Designing a minibinder for a Streptomyces NUDIX hydrolase

The target is a NUDIX hydrolase from Streptomyces.

Target sequence: MSHADTSPLAPPPIRIGGLGLIQDPVGRILMVRPTYTNPKGLFQLPGGGAGEGEPDWEAAVREVREETGLLVTPRRLLVKDWMPPRLHRAAGLNFVYDCGTAPAGTPITLPPGEPPELDKYRWIAPADLDLHCAGYQALRVRAALHARETGTLAELKRGLPIYTAA

Starting binder sequence: DDDDDDDFDFDDQDDLFEDADLDFDDLAIVLEQLAKNLQRAKNAGNRKAIRKIRRYIRRTLRLMAALLEQ

This is the structural model for those sequences.
């Protein structure tokens, strides 16, 4: 037992993200495009960081509403994705929730502001994920789709399964 | 100015930035884009965007400096 690993007063930092998987009736996925630090113009699932004392599923609901205008209910956890630490950023855990299917024609409202934090949304077909997303994000979304279809949970490290199932 | 407060707002945008495997020339392009967006935020009086963009500028400069140490 290591007495230096954690402290209730100063635990090691970890970021917690809540993300929503939302599909349209033909199976496309709702994704959003951040602006400030996104030189390749890539899309990601709506969602964001949990605040102090905020569970990841509540962060998913709040961030989806803020980023898309949609009121969703997290139906089931599909993905736990561990993200390694980077320069000036702690490691993270991103949780993807099944947030259901939005009816055709459902309006999407991006957050206001100039310059906008998000400047576009897109309903992306699964076959087109690699055209619009970073590789690890496309892997994450595909794992979420598989988990939804099979009733399972995907456990990932930066988009790649952590278990050798084959 | 009173601009050295680090904003600890963690979100998925940071993952996209640092995980994109950007080289020095890519980071120079990112820095130029951030400078333009900083001016837009100042013109709009958008204090949240100003703080976030300044944080990203500092991170970009630190990454560029780290690449030069190699």
């Amino acid at each position: 037992m290591s007495h230096a690993d954690t402290s209730p007063l100063a635990p090691p930092p970890i970021r917690i993200g809540g993300l929503g998987l939302i599909q349209d009736p033909v199976g496309r996925i709702l994704m959003v495009r951040p602006t400030y630090t996104n030189p390749k113009g890539l899309f990601q699932l709506p969602g964001g960081g949990a605040g102090e004392g905020e569970p990841d599923w509540e962060a998913a609901v709040r961030e989806v509403r803020e980023e898309t205008g949609l009121l969703v209910t997290p139906r089931r956890l599909l993905v736990k994705d561990w993200m390694p630490p980077r320069l000036h950023r702690a490691a993270g855990l991103n949780f993807v929730y099944d947030c259901g299917t939005a009816p055709a024609g459902t309006p999407i409202t991006l957050p206001p502001g100039e310059p906008p934090e998000l400047d576009k949304y897109r309903w992306i077909a699964p076959a087109d994920l690699d055209l619009h997303c970073a590789g690890y994000q496309a892997l994450r979304v595909r794992a979420a789709l598989h988990a939804r279809e099979t009733g399972t949970l995907a456990e990932l490290k930066r988009g790649l399964p952590i278990y050798t199932a084959a | 100015d009173d601009d050295d407060d680090d904003d600890f707002d963690f979100d998925d945008q940071d993952d996209l930035f640092e995980d994109a495997d950007l080289d020095f020339d890519d980071l120079a392009i990112v820095l130029e884009q951030l400078a333009k967006n900083l001016q837009r935020a100042k013109n709009a009086g958008n204090r949240k965007a100003i703080r976030k963009i300044r944080r990203y500028i500092r991170r970009t400069l630190r990454l560029m400096a780290a690449l030069l140490e190699q």

All structures and outcomes here are computed predictions, not experimental measurements.

Variant 1. What happens to binding when the binder carries L34W, R40N and I53Y? Result: Predicted binding deteriorates sharply. In the starting design, binder L34 and I53 rest against target Y36, while binder R40 forms a salt bridge with target E114. The variant has no reliable pose. Two larger rings may crowd Y36, and asparagine cannot replace arginine's charge.

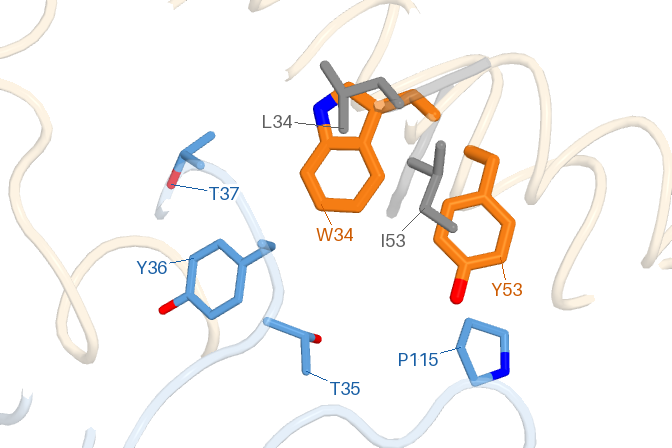
L34W and I53Y near target Y36 and T37, with old side chains gray, new ones orange and target residues blue. Throughout, dashed lines are the polar contacts of just the one model drawn; some don't hold up in repeat predictions, and the text doesn't count them.

Variant 2. Are Q13E, E18S, L34K and Y56M a help, a hindrance or neither? Result: A major predicted hindrance. No trustworthy pose emerges. Serine cannot keep binder E18's salt bridge with target R89, and lysine puts a charge where binder L34 and Y56 cover target Y36 and T37. Either could contribute.

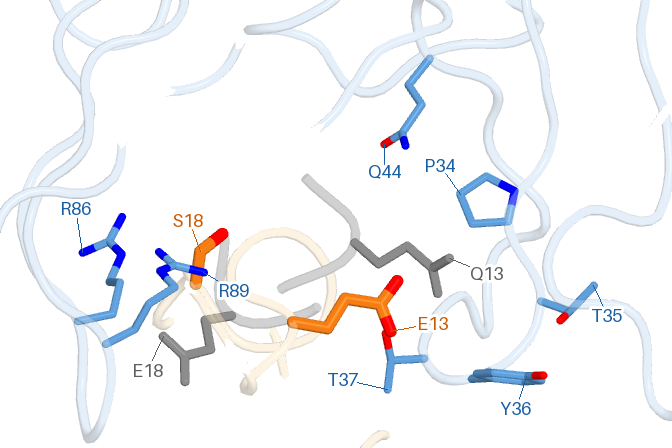
Q13E and E18S laid onto the earlier pose, near target T37, R86 and R89.

Variant 3. Do F10D, D14T, R40E and R59Q undermine what the working design does well? Result: Yes, predicted binding weakens. The pose shifts, and binder positions 10 and 14 lose their contacts with target R15 and R89, respectively. Binder E40 still touches target P115, but reversing its charge removes the salt bridge to target E114.

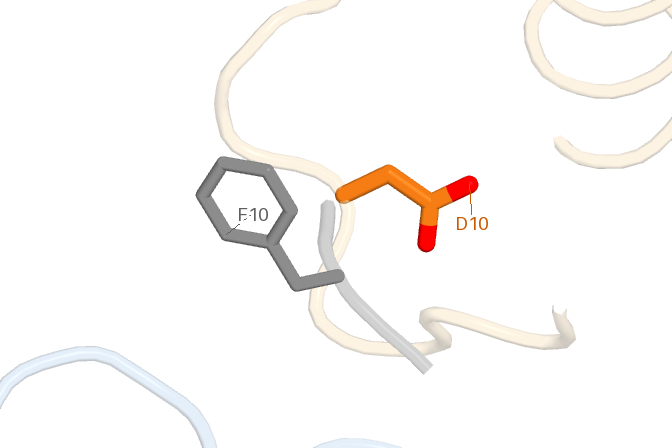
F10D with the old binder laid onto the new pose, and no target residue close enough to draw.

Variant 4. How does binding respond to D19N, F24Y, K48R and L63H? Result: It is predicted to stay level, so the starting design is kept. Binder positions 24 and 48 have no stable target contact before or after. Binder N19 gives up salt bridges with target R86 and R158, and binder H63 leaves target L87. These contacts may be dispensable, or offset by a new one between binder R59 and target R89.

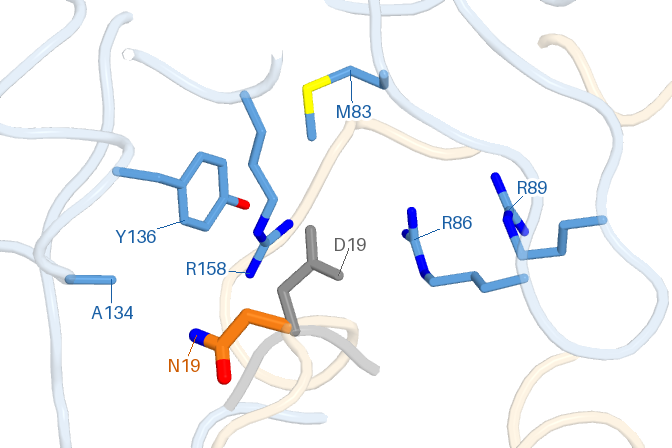
D19N beside target R86, Y136 and R158.

Variant 5. What is the verdict on L16Q, Q33M and L34Y? Result: A predicted hindrance. Binder position 16 trades packing on target P34 and Q44 for a hydrogen bond to target N38 and contact with target K40. Binder M33 reaches target P39, but binder L22 loses it, and binder Y34 keeps target T37 while losing Y36. The new contacts apparently fail to replace the leucines' nonpolar fit.

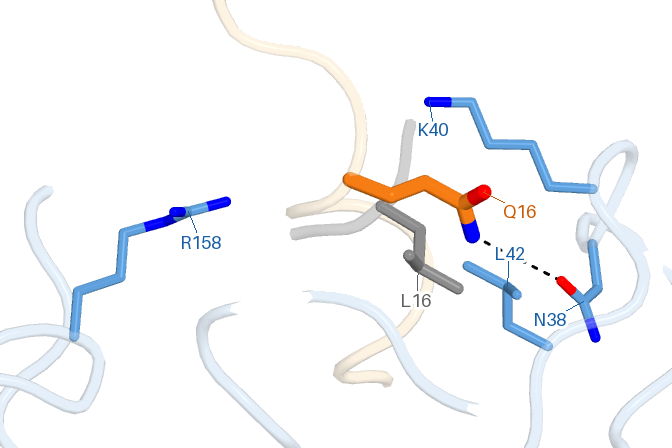
L16Q near target N38 and K40, with the old binder laid onto the new pose.

Variant 6. Do D15E, F17W, R40N and Y56F undercut the working design? Result: Yes, the prediction is for weaker binding. The new aromatic residues keep their predecessors' contacts. Binder E15, one carbon longer than aspartate, still pairs with target R15 but loses target R89, M83 and Y136. Binder N40 loses the salt bridge to target E114. The missing charge pairs are plausible causes.

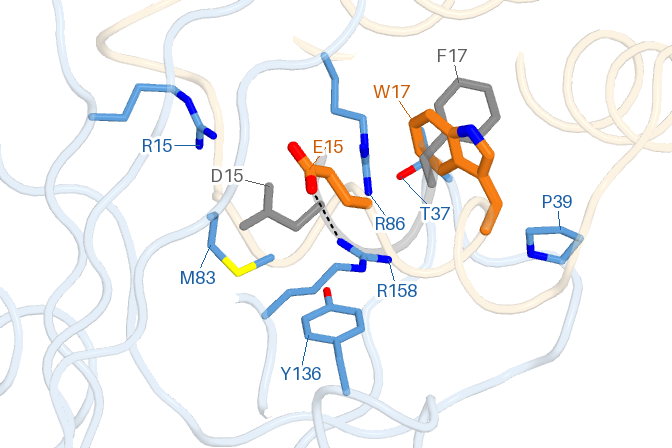
D15E and F17W with target R15, T37, M83 and Y136.

Variant 7. What happens to binding with D12S, F17L, E18D and Y56L? Result: Predicted binding improves greatly, and this becomes the working design. Binder L17 still packs on target T37, and binder L56 on target Y36 and T37. Binder D18 keeps the salt bridge to target R89 and adds a backbone hydrogen bond with target R86, while binder S12 has no steady contact. Binder D21 replaces D19 as the charge partner of target R158, and binder D26 pairs with target K40. Smaller side chains may let the binder settle better, though no single mutation can be credited.

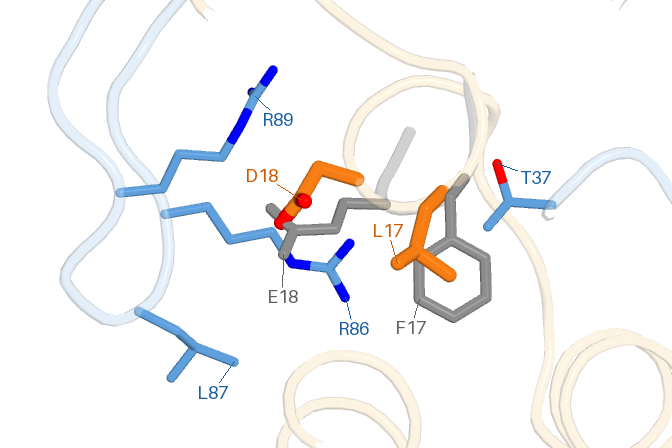
E18D and F17L beside target T37, R86 and R89.

Variant 8. Do D14S, L22I, A41E and L56V help, hinder or do neither? Result: They are predicted to hinder badly, leaving no dependable pose. Binder A41 sits against target P115, where a larger, charged glutamate may not fit. Isoleucine and valine branch close to the backbone, which could spoil the packing of binder L22 on target P39 and binder L56 on target Y36 and T37.

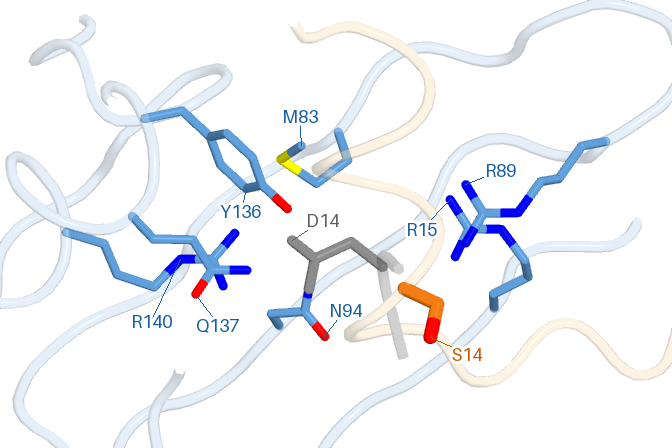
D14S laid onto the earlier pose, near target R15, R89 and Y136.

Variant 9. Do V30I, K52E, L56I and L63F undermine the working design? Result: Yes, severely, according to the prediction. The three nonpolar replacements keep the same target partners. Binder K52, however, packs on target Y36 and pairs with target E117, whereas E52 sets one negative charge near another. That repulsion is a likely contributor, and the salt bridges to target K40 and R158 also disappear.

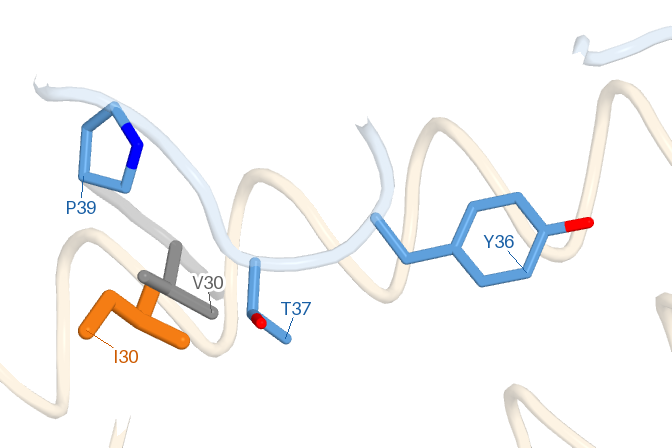
V30I against target Y36, T37 and P39.

Variant 10. How does binding change with D14A, L22Y and N37F? Result: Predicted binding improves, and all three mutations pass into the working design. Binder position 14 only grazes target R89 either way. Binder Y22 exchanges leucine's contact with target P39 for a hydrogen bond to the target T37 backbone and packing on target K40, while binder Q33 picks up P39. Binder F37 adds target T35 and Y36 to asparagine's contact with P115. Fuller coverage of this target loop probably explains the gain.

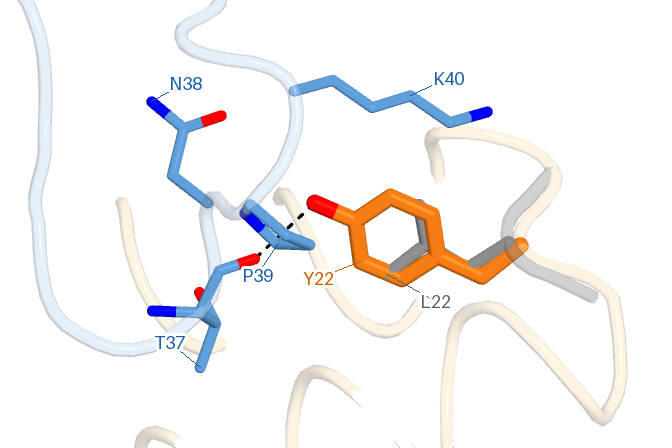
L22Y alongside target T37, P39 and K40.

Variant 11. Are Q13V, V30A, F37Y and A49Q a help, a hindrance or neither? Result: A large predicted hindrance, with no credible pose. In the working design, binder Q13 hydrogen-bonds to the backbone of target Y36, T37 and E117, which valine's side chain cannot do. Alanine also offers less surface than binder V30 to target T37 and P39.

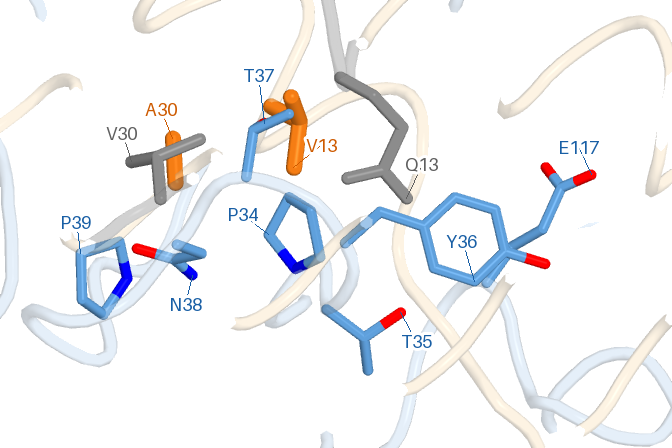
Q13V and V30A laid onto the earlier pose, near target Y36, T37, P39 and E117.

Variant 12. Do D9V, Q33R and L63H compromise the working design? Result: Yes, binding is expected to weaken. Binder position 9 loses its backbone hydrogen bond with target R89. Binder R33 leaves target P39 to bond with the backbone of target T35 and N38, and binder H63 moves from target R86 and L87 to H88. The pose shifts and binder Q13 loses its hold on target Y36, which may outweigh the new bonds.

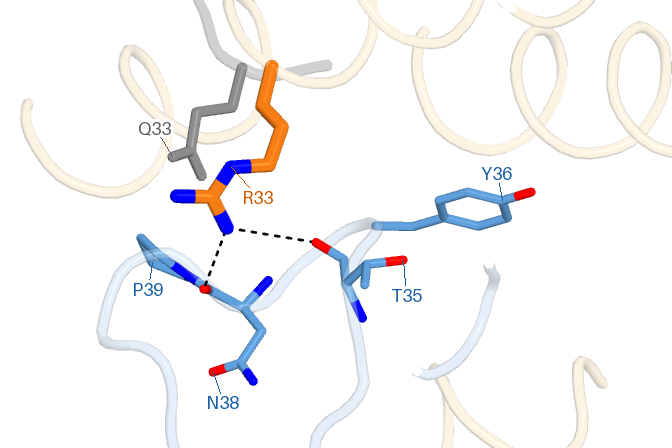
Q33R near target T35, N38 and P39.

Variant 13. What happens to binding with Q33R, F37M and R59E? Result: Predicted binding falls steeply. Binder M37 keeps phenylalanine's partners, and binder R33 keeps target P39 while bonding to the target T35 backbone. Binder E59 gains a salt bridge with target R89 but lacks arginine's hydrogen bonds to the backbone of target R86 and L87. The pose shifts, breaking the bridges from binder D15 to target R89 and binder D26 to target K40. One new charge pair may come at the cost of others.

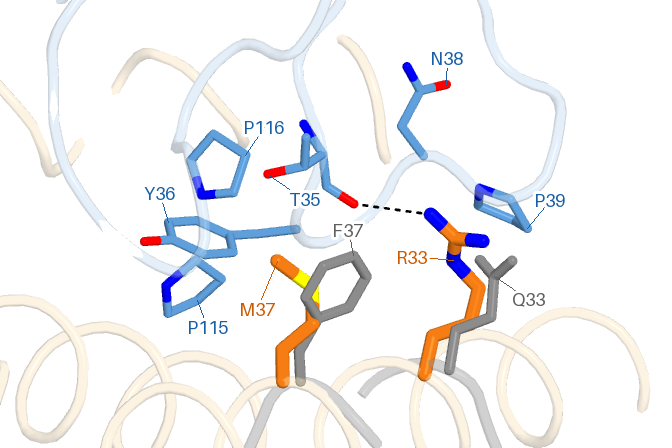
F37M and Q33R near target T35, Y36, P39 and P115.

Variant 14. What is the verdict on D19N, A20K and I53M? Result: A serious predicted hindrance, without a reliable pose. Binder D19 packs on target M83 and Y136, but D19N appears tolerated in variant 4, on an earlier design. Suspicion therefore leans toward binder K20, which brings bulk and charge near target L42 and Y136, or binder M53, which may fit target Y36 less well than isoleucine.

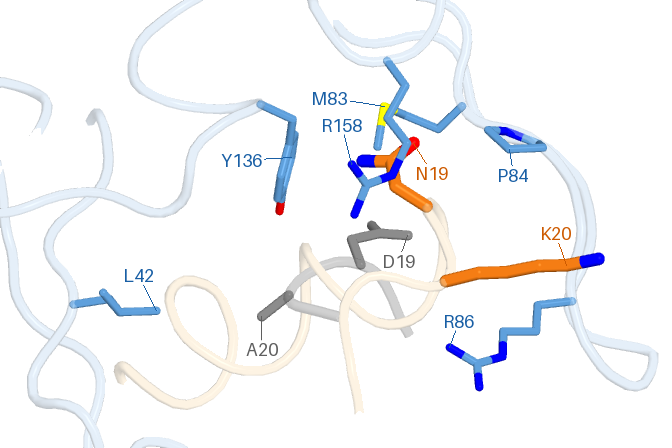
D19N and A20K laid onto the earlier pose, near target L42, M83, Y136 and R158.

Variant 15. Do F8M, D9W and Q13V undermine the working design? Result: Yes, predicted binding drops heavily. No convincing pose is found. Binder F8 only brushes the target, and binder D9 bonds to target R89 through its backbone. Sharing Q13V with variant 11 points to the loss of glutamine's hydrogen bonds, though neither variant isolates it.

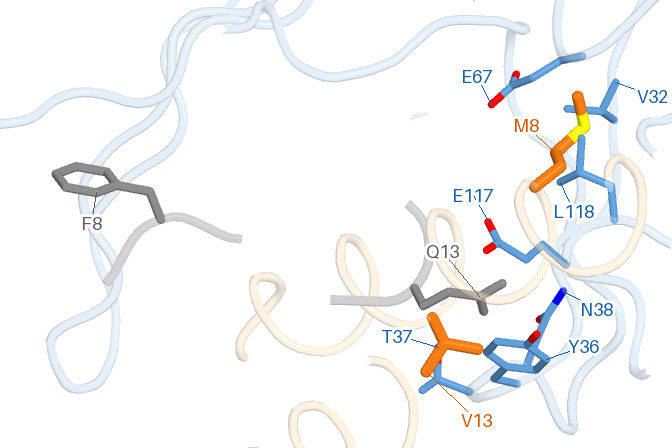
Q13V and F8M laid onto the earlier pose, near target Y36, T37 and E117.

Variant 16. How does binding respond to D9E, D11Q, S12H and Q13N? Result: It is predicted to stay level, so the working design stands. Binder N13 preserves glutamine's hydrogen bonds, suggesting that the amide matters more than its length. Binder H12 keeps serine's bond to target Q44 and adds others to target E67 and G47, while binder E9 loses the backbone bond with target R89. The contacts do not show why the additions bring no gain.

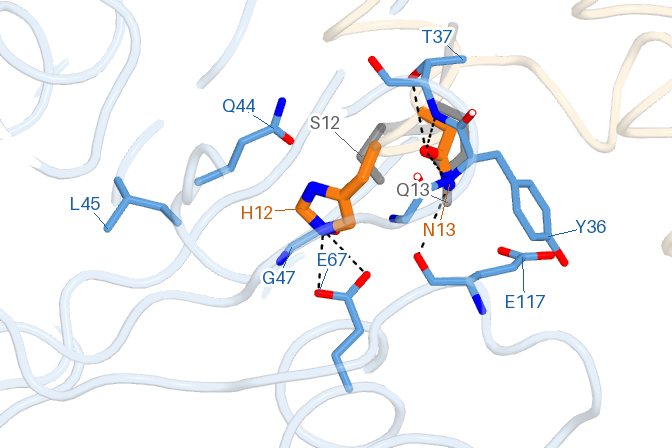
Q13N and S12H among target Y36, T37, Q44, E67 and E117.

Variant 17. Do D15Y, L17R and L63F help, hinder or do neither? Result: They hinder greatly in the prediction. Binder Y15 lacks the charge that pairs aspartate with target R15 and R89. Binder R17 abandons leucine's packing on target T37, and binder F63 keeps target L87 but loses R86. Binder Q13 also loses bonds with target T37 and E117, so the damage seems to spread.

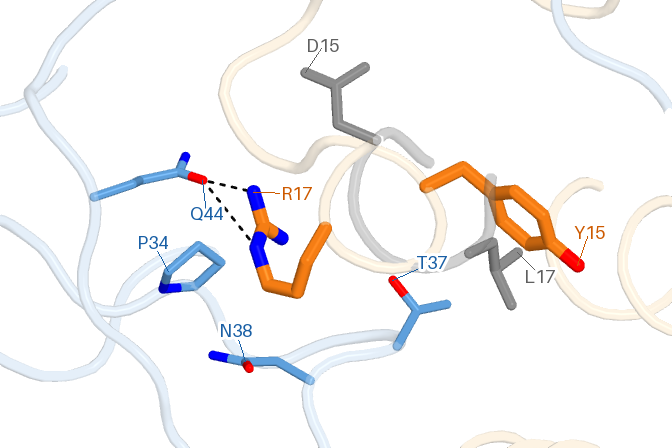
L17R and D15Y near target P34, T37 and Q44, with the old binder laid onto the new pose.

Variant 18. Do F8D, L16T, L34Q and F37Y undermine the working design? Result: Yes, predicted binding is far weaker. Binder T16 and Q34 both hydrogen-bond to target T37, but lose the leucines' packing on target P34 and Y36, respectively. Binder Y37 keeps phenylalanine's partners, and binder D8 has none. The pose shifts and binder Q13 loses target Y36. Polar groups again seem poor substitutes for these leucines.

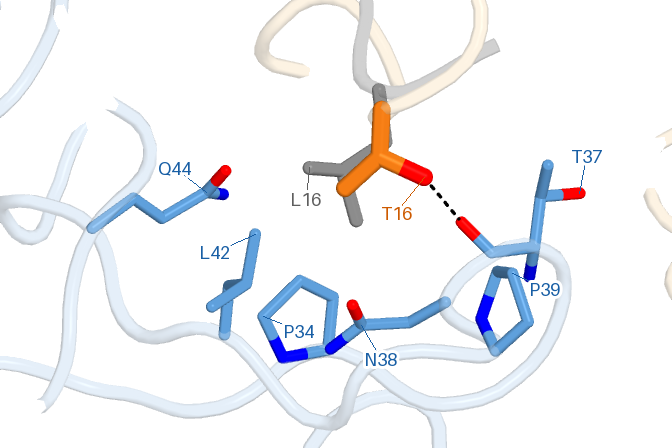
L16T beside target P34, T37 and N38.

The best design overall is variant 10, which carries D12S, D14A, F17L, E18D, L22Y, N37F and Y56L. Its modelled interface is confident, and its predicted binding is far better than that of the starting design.

Final binder sequence: DDDDDDDFDFDSQADLLDDADYDFDDLAIVLEQLAKFLQRAKNAGNRKAIRKIRRLIRRTLRLMAALLEQ

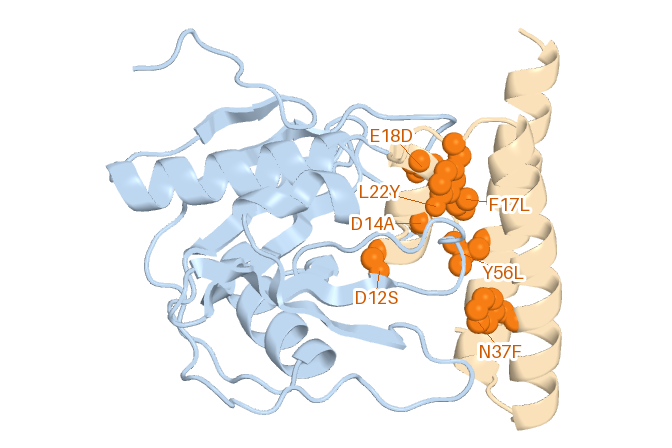
The final complex, with the target pale blue, the binder pale orange and side chains that differ from the start as orange spheres.

What does this target want from a binder? Because mutations come in groups, preferences at single positions are inferences. The predictions favor close, largely nonpolar coverage of the target loop from T35 to K40, especially Y36, T37 and P39. Binder L16, L17, V30, L34, I53 and L56 supply aliphatic side chains there, with aromatic rings at binder positions 22 and 37. An amide at binder position 13, glutamine or asparagine, hydrogen-bonds to the loop's backbone.

Around this core, the predictions favor matched charges. Binder D15 and D18 meet target R89, with D15 also reaching target R15, and binder D21 and D26 meet target R158 and K40. Positive charges at binder positions 40 and 52 pair with target E114 and E117, while binder R59 bonds to the backbone of target R86 and L87.

The predictions disfavor valine at binder position 13, polar or bulkier replacements for L16 and L34, changes to D15, and charge reversals at binder positions 40, 52 and 59. They also caution against gaining a hydrogen bond or salt bridge at the expense of existing packing or the overall pose.